# A nanobody against a helical face of an archaeal SCP2 domain

An exposed hydrophobic patch bordered by long, positively charged side chains poses a double problem. A binder has to cover the greasy surface closely enough to exclude water, while leaving the surrounding charges either solvated or paired. Here the patch belongs to an archaeal SCP2 domain-containing protein, and the binder is a nanobody. All structures and binding effects below are computed estimates, and none has been tested experimentally.

Target sequence: MAKYFSEEYFKEVETRLNSDAKWVDSTKNLKTTLVLAATDQSASFSVAVENGKTTIQRVDPNFQAEFAFEGPYEVWTRVARGELDFQAAVLKGSLRFRGSITKILFYRDRFIRIAEVIREVPKEF

Starting nanobody: QLQLVESGGGLVQAGGSMRLSCAASRNIMDSLMGWHRQAPGKQRELVAKIFGDDIDYADSVKGRFTISRDNTKNTVYLQMNSLKVEDTAVYYCAAVLLYNFKDYWGQGTQVTVSS

Backbone model:
């Protein structure tokens, strides 16, 4: 099992998203990029989707994307364990969001699939 | 609390048109509003949603259905044209409030399309 928020971990997430019919179908007319960042570990990853194809790459903390979710590794681990709801973490400020809140809410039903896949991928904390 | 009440459903012949309305009990300007439907024996599915200038439709209704809203009346509409028997379902109005991300649902209105 790969460590959570590692390059090896996100390579597996990328593979699973690209073979997930629900994700591929729901993103066929979408072009966007999100950043997921564990800020206290200097681990930032871009999740780029274009017409159903997903690419995940490690990026610099200053990487510009349409959306970003940033916070401490511990908060991410609580979300991954189901101990903290992702939307609640964002609303309470435990995870910092950057981007258009109306657009991210509008695409919420698609992007929740990323969180579901992340929960399904085996990982070590 | 947000209450949503749908109206305008009923019986219509295939090829016909129908307009559904959803009255909200409070201001909906900062809400993601949508229409979902559930046919007998099937899961509830998204039909259309609107938030600000962003609108999205299920593929099965694109070009036939139009979602719109009137913020002064706190009302969301679904104009359904070129109706098919497959559109027969209970139609639900839904809202997600921006400030708490909670989902609110109406009681639903039956739409029946006869051949």
């Amino acid at each position: 099992m790969a460590k959570y928020f590692s390059e090896e971990y996100f390579k597996e997430v990328e593979t699973r998203l690209n073979s997930d019919a629900k994700w591929v179908d729901s993103t066929k007319n979408l072009k966007t990029t999100l950043v997921l960042a564990a800020t206290d570990q200097s681990a930032s990853f871009s999740v780029a989707v274009e017409n159903g194809k997903t690419t995940i790459q490690r990026v610099d903390p200053n990487f510009q994307a349409e959306f970003a979710f940033e916070g401490p590794y511990e908060v991410w681990t609580r979300v991954a364990r189901g101990e903290l709801d992702f939307q609640a973490a964002v609303l309470k400020g435990s995870l910092r969001f950057r981007g258009s809140i109306t657009k991210i809410l509008f695409y919420r039903d698609r992007f929740i699939r990323i969180a579901e896949v992340i929960r399904e991928v085996p990982k070590e904390f | 609390q947000l209450q949503l009440v749908e109206s305008g459903g009923g019986l219509v012949q295939a090829g016909g048109s129908m307009r559904l309305s959803c009255a909200a009990s409070r201001n909906i300007m900062d809400s993601l509003m949508g229409w979902h439907r559930q046919a007998p024996g099937k899961q509830r599915e998204l039909v259309a949603k609107i938030f600000g200038d962003d609108i999205d439709y299920a593929d099965s209704v694109k070009g036939r259905f139009t979602i719109s809203r009137d913020n002064t009346k706190n009302t969301v509409y679904l104009q359904m044209n070129s109706l098919k028997v497959e559109d027969t379902a209970v139609y639900y109005c839904a809202a997600v409030l921006l400030y708490n991300f909670k989902d609110y649902w109406g009681q639903g209105t039956q739409v029946t399309v006869s051949s």

Numbering runs sequentially along each chain and follows no antibody scheme. In the starting model, target L105 and F106 lie against binder L32 from CDR1 and F51 from CDR2, the first two binding loops. Binder V96, L98 and F101 from the third loop, CDR3, cover adjoining surface. At the edges, binder D54, D56 and D103 pair with target K103, R110 and R108, respectively.

Each step makes one or more replacements in the parent sequence, meaning the best nanobody so far, and is judged against it.

## The CDR2 edge near target F106 and R110

In step 1, the I55L variant is predicted to associate with the target less readily than the parent sequence. Binder I55 only grazes target F106, and the leucine variant has no reliably modeled pose. So marginal a contact does not explain the loss.

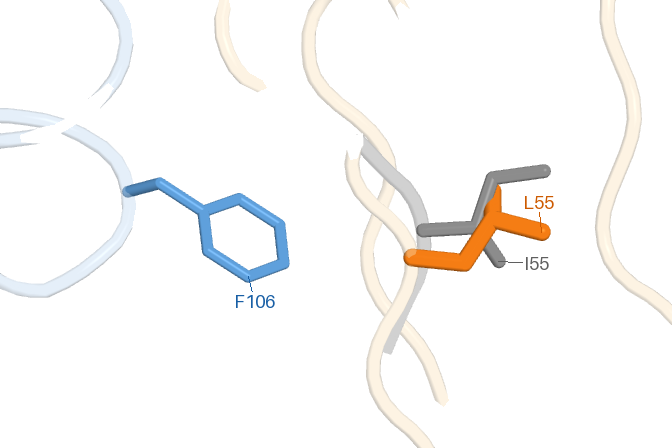
I55L beside target F106, with the old side chain gray, the new one orange and target residues blue, as in all close-ups. Here and below, any dashes link polar atoms that lie close in one sampled model; only those that persist from model to model count as bonds in the text.

In step 2, the sequence containing D56L is predicted to bind more loosely. Binder D56 rests against target F106 and forms a salt bridge with R110. The variant cannot be placed with confidence, but leucine carries no charge, so losing that pairing is a plausible cause.

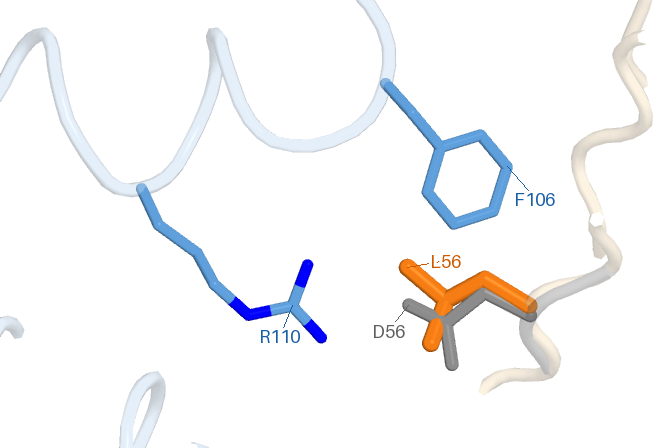
D56L laid onto the parent's pose, with target F106 and R110.

## CDR3 and its neighbors

Step 3 sets K102E against the parent sequence, and the predicted advantage goes to the parent. Binder K102 has no lasting contact with the target, and the variant's pose is uncertain, so contacts offer no explanation. Adding an acid does not automatically help against a positive site.

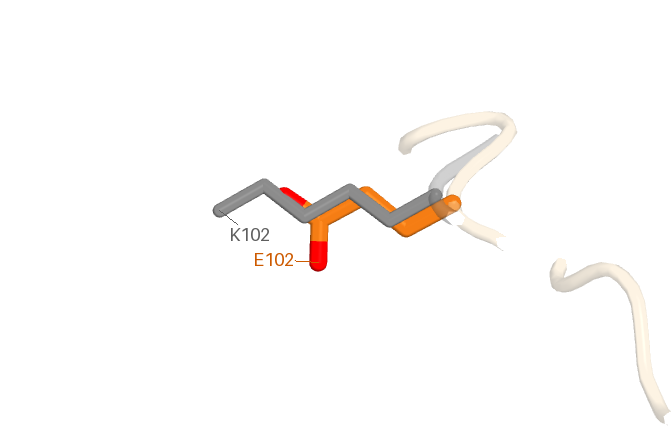
K102E, with no target residue close enough to be drawn.

Step 4 combines D56N, V96T and F101T, which together disfavor binding in the model. In the parent, binder V96 touches target L105 and R108, while binder F101 lies against target Q87, L91, I101 and L105. No dependable pose emerges for the variant. It gives up both hydrophobic surface and the charge facing target R110, and those costs cannot be separated.

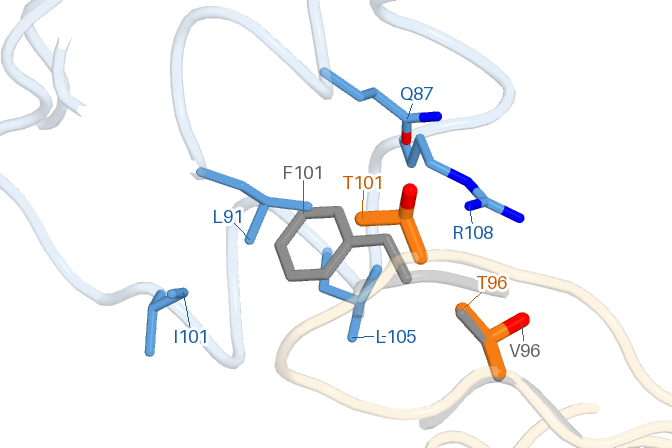
F101T and V96T laid onto the parent's pose, with target Q87, L91, I101, L105 and R108.

Step 5 makes L98Y, and one would expect this variant to bind more weakly. Binder L98 sits against target I101, a pairing of aliphatic side chains. Tyrosine may be too bulky or polar here, though without a trustworthy pose that remains a guess.

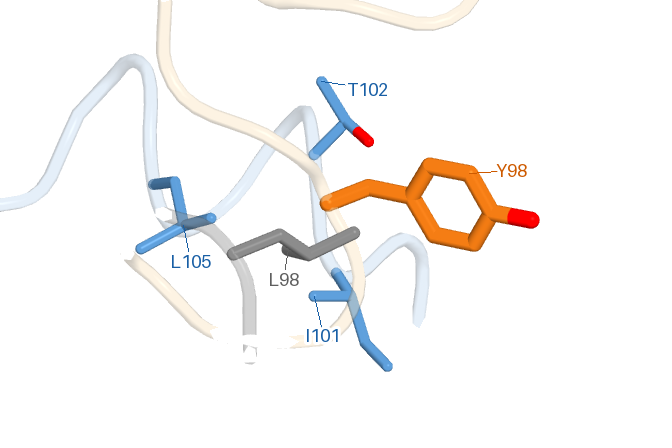
L98Y with target I101, T102 and L105.

In step 6, the combination of L32W, L98I and F101G is worth a look because it impairs predicted binding. The original residues all meet hydrophobic target surface, with binder L32 on target L105 and F106. The variant has no convincing placement. Crowding by tryptophan, altered branching and the missing phenyl ring could each contribute.

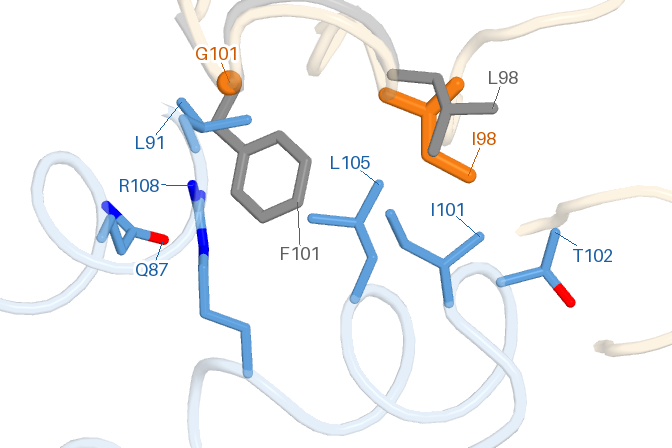
F101G and L98I laid onto the parent's pose, with target Q87, L91, I101, T102, L105 and R108.

## The flanks at target R110 and Q87

In step 7, the D56E variant is predicted to associate far more readily, and it becomes the parent sequence. Like aspartate, glutamate touches target F106 and pairs with R110, while binder K49 loses a salt bridge to target D109. The contacts alone do not explain so large a gain. Perhaps the extra methylene lets the carboxylate reach arginine with less strain.

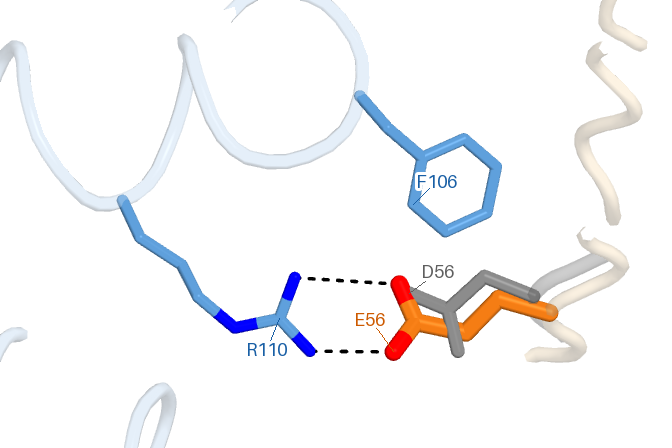
D56E with target F106 and R110.

In step 8, the sequence containing F101W binds more tightly in the model and is carried forward. In the current parent, binder F101 contacts target Q87, I101 and L105 and makes a backbone hydrogen bond to R108. Tryptophan leaves target I101 but keeps the rest, reaches V90, L91 and I104, and adds a backbone hydrogen bond to Q87. Its larger ring system probably fills this mostly hydrophobic region better.

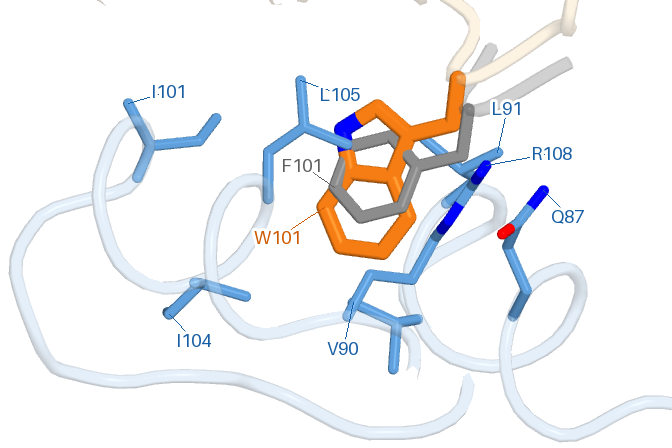
F101W with target Q87, V90, L91, I101, I104, L105 and R108.

## The hydrophobic center around target L105 and F106

Step 9 compares F51Y with the parent sequence, and the parent holds the predicted advantage. Either ring contacts target T102, L105 and F106. Since the partners are unchanged, one possible cost is placing a hydroxyl in largely nonpolar surroundings.

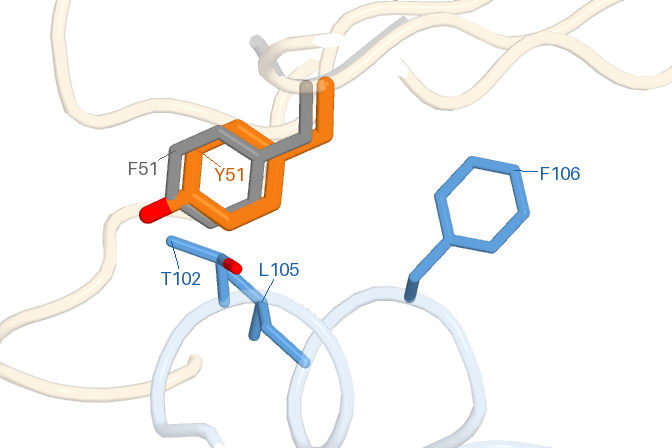
F51Y with target T102, L105 and F106.

Step 10 introduces D54I, L98V and W101N, which strongly disfavor modeled binding. Binder I54 keeps target F106 but cannot form the salt bridge to K103, and binder V98 only brushes target I101 and L105. Binder N101 hydrogen-bonds to target Q87 and R108 but lacks tryptophan's broad packing. Lost hydrophobic coverage probably matters, though no single replacement can be blamed.

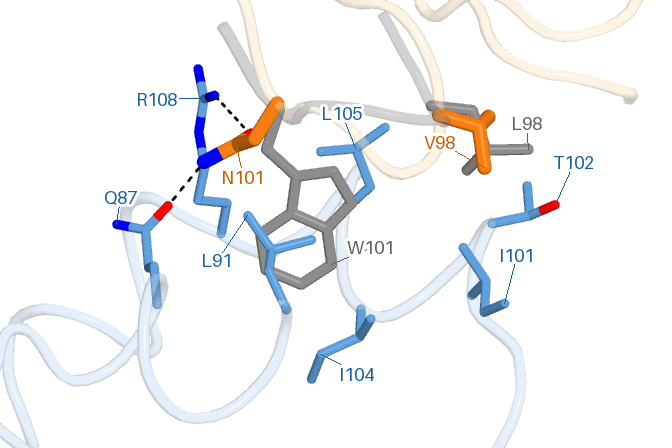
W101N and L98V with target Q87, L91, I101, T102, I104, L105 and R108.

Step 11 makes L32V, K49W and L98I, and the expectation is much weaker binding. In the parent, binder K49 in CDR2 lies along target F106 and hydrogen-bonds to its backbone, while the leucines cover target I101, L105 and F106. The variant yields no reliable pose, so disruption of this central fit is only an inference.

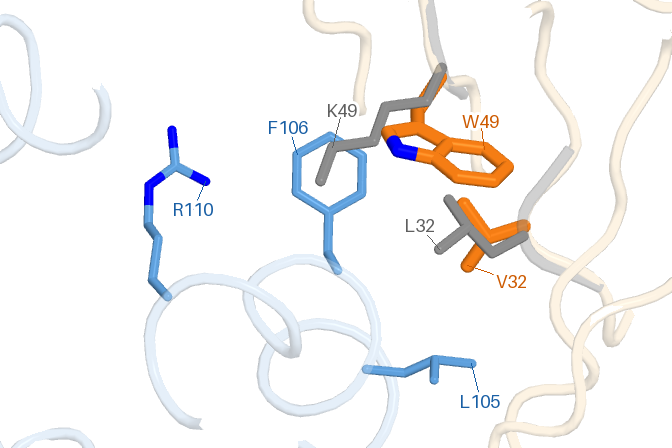
K49W and L32V laid onto the parent's pose, with target L105, F106 and R110.

In step 12, E56D deserves a look because it greatly impairs predicted binding. Aspartate still meets target F106 and R110. Binder K49 regains its salt bridge to target D109, while binder W101 loses its backbone hydrogen bond to target Q87. Together with step 7, this suggests that the acid's length affects how the whole nanobody sits.

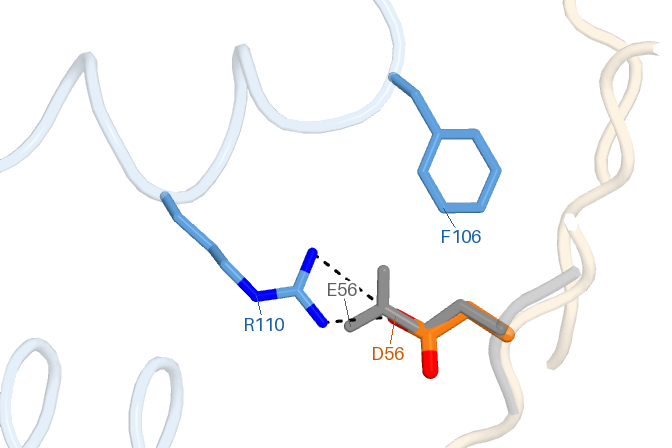
E56D with target F106 and R110.

In step 13, the variant with K49R, F51V and Y99H is predicted to associate far less readily. Binder R49 keeps the hydrogen bond to target F106 but no longer packs against it, and binder V51 loses target L105. Binder position 99 skims target L91 either way. Elsewhere, binder D54 loses its salt bridge to target K103 and binder V96 slips off target L105, suggesting that the combination loosens a wider area.

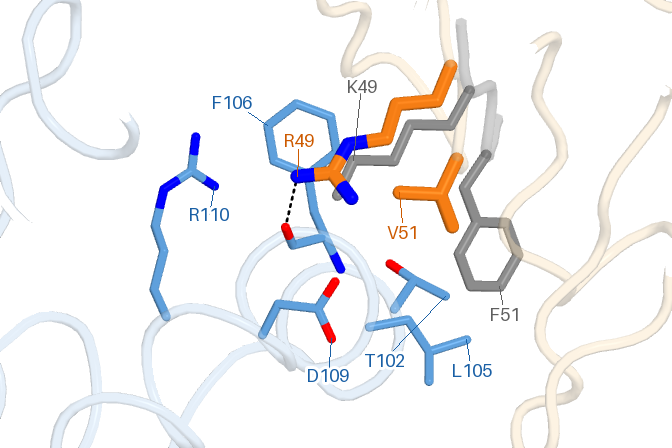
F51V and K49R with target T102, L105, F106, D109 and R110.

In step 14, the sequence containing W101V is computed to bind much more loosely. Valine touches target L91 and R108 but gives up the packing on Q87, V90, I104 and L105, along with the backbone hydrogen bonds. Hydrophobicity alone seems insufficient here without size and reach.

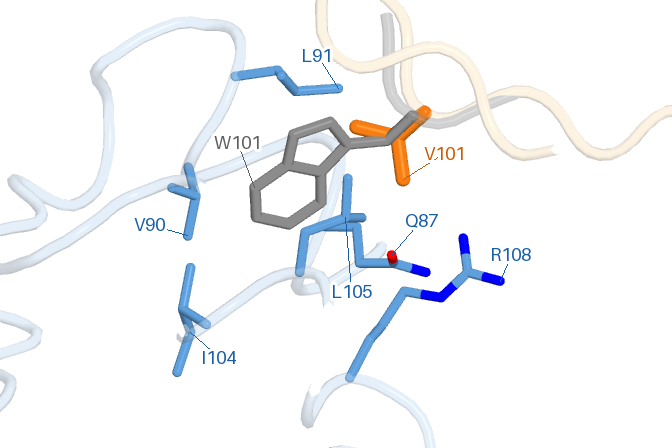
W101V with target Q87, V90, L91, I104, L105 and R108.

## CDR2 and CDR3 along target T102 to R108

Step 15 sets G52D, D54L and L97P against the parent sequence, and the predicted advantage goes to the variant, so all three are carried forward. Binder L54 trades the salt bridge with target K103 for packing against that residue, and still touches F106. Lysine's long hydrocarbon stem can make a good partner for leucine. Binder D52 now grazes target T102, while binder P97, like the leucine before it, only brushes target L105. Proline may stiffen CDR3, but the gain cannot be assigned to any one replacement.

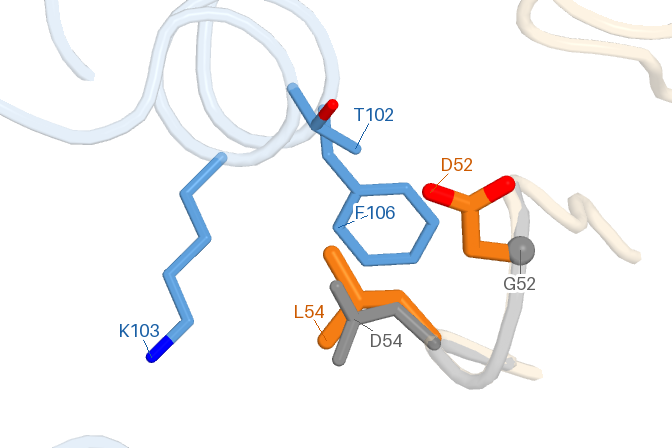
D54L and G52D with target T102, K103 and F106.

In step 16, F51L has a roughly neutral influence on predicted binding, and the parent keeps F51. Phenylalanine now contacts target T102 and F106. Leucine meets both and also L105, while binder W101 gains packing on target R108. Aromaticity appears dispensable at position 51, and added contacts need not bring an advantage.

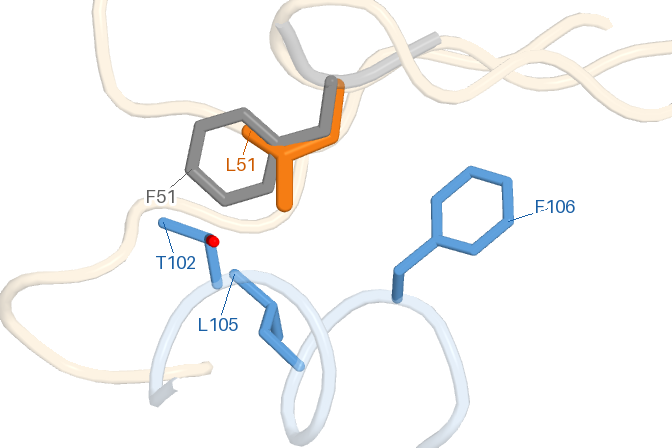
F51L with target T102, L105 and F106.

Step 17 makes V96I, which one would expect to bind about as tightly as the parent sequence, so valine stays. Isoleucine retains target L105 but loses the contact with R108. The position seems to tolerate a slightly larger aliphatic side chain without profiting from it.

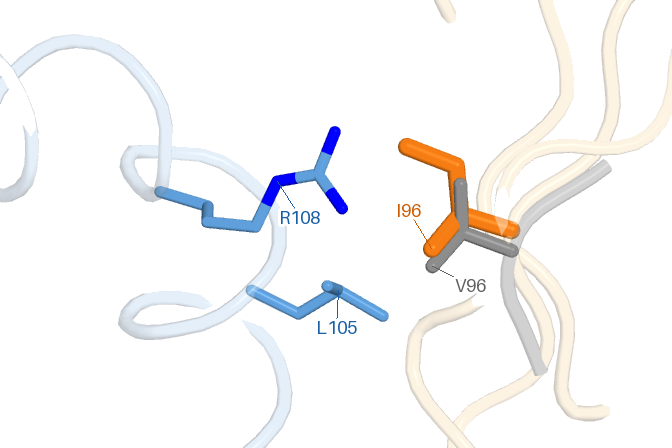
V96I with target L105 and R108.

In step 18, W101P merits attention because it impairs modeled binding. Proline keeps only target L91, losing the packing on Q87, I104 and L105 and the backbone hydrogen bonds to Q87 and R108. Its small ring and missing amide hydrogen could both contribute.

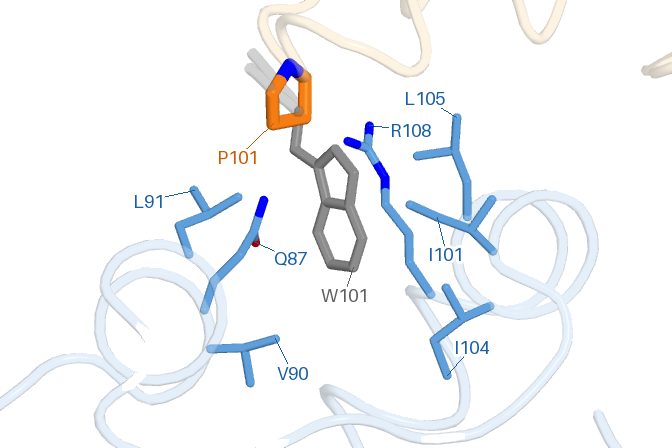
W101P with target Q87, V90, L91, I101, I104, L105 and R108.

In step 19, the variant with D52G, L54D and L98G is predicted to associate far less readily. Binder G52 loses the light touch on target T102, and binder D54 restores the salt bridge to target K103. Where binder L98 covers target I101 and L105, glycine scarcely reaches L105. The recovered charge pair apparently cannot offset the other changes, although the cost of L98G is not isolated.

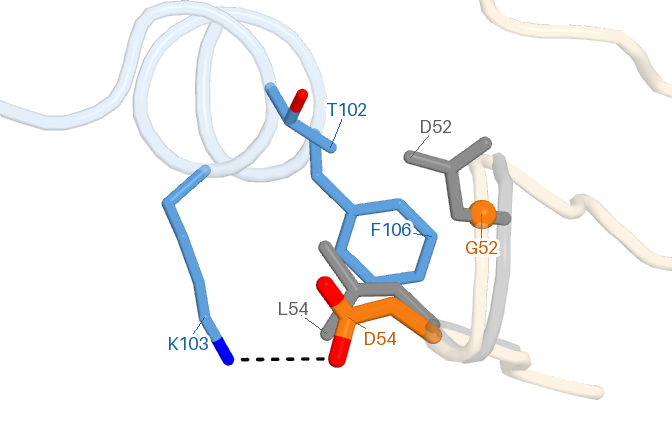
L54D and D52G with target T102, K103 and F106.

## The whole interface

The best design in the series is the step 15 variant, which differs from the start by G52D, D54L, D56E, L97P and F101W. It is predicted to bind far better than the starting nanobody, and its interface is modeled with confidence.

Final nanobody: QLQLVESGGGLVQAGGSMRLSCAASRNIMDSLMGWHRQAPGKQRELVAKIFDDLIEYADSVKGRFTISRDNTKNTVYLQMNSLKVEDTAVYYCAAVPLYNWKDYWGQGTQVTVSS

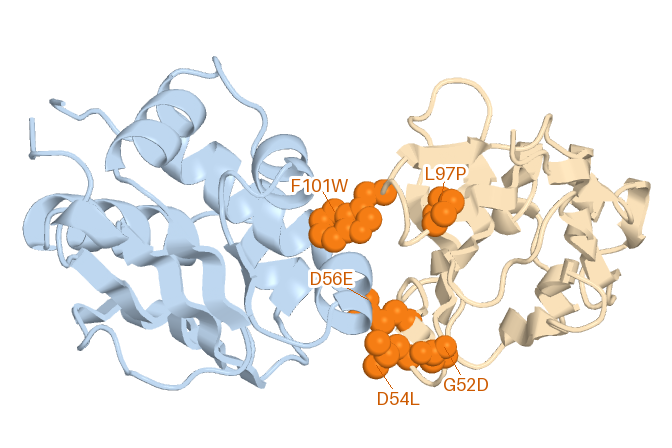
The final complex, with the target pale blue, the binder pale orange and side chains that differ from the start as orange spheres.

The predictions favor a binder that covers target L105 and F106 with nonpolar side chains and holds both flanks. The clearest preferences are tryptophan at binder position 101, spanning target Q87, L91, I104 and L105, and glutamate at binder position 56, pairing with target R110. Between them, binder position 51 accepts phenylalanine or leucine, position 96 accepts valine or isoleucine, and position 98 does best with leucine among the variants tried.

The favored model also keeps binder L32 and K49 against target F106, binder D103 paired with target R108, and framework D59 paired with target K28, though none is tested alone. Binder D52, L54 and P97 are supported only as a set.

In the binder, the predictions argue against shrinking residue 101, shortening or removing the acid at 56, and placing tyrosine at 51 or 98. They also disfavor I55L and K102E, so a residue with little target contact should not be assumed free to change.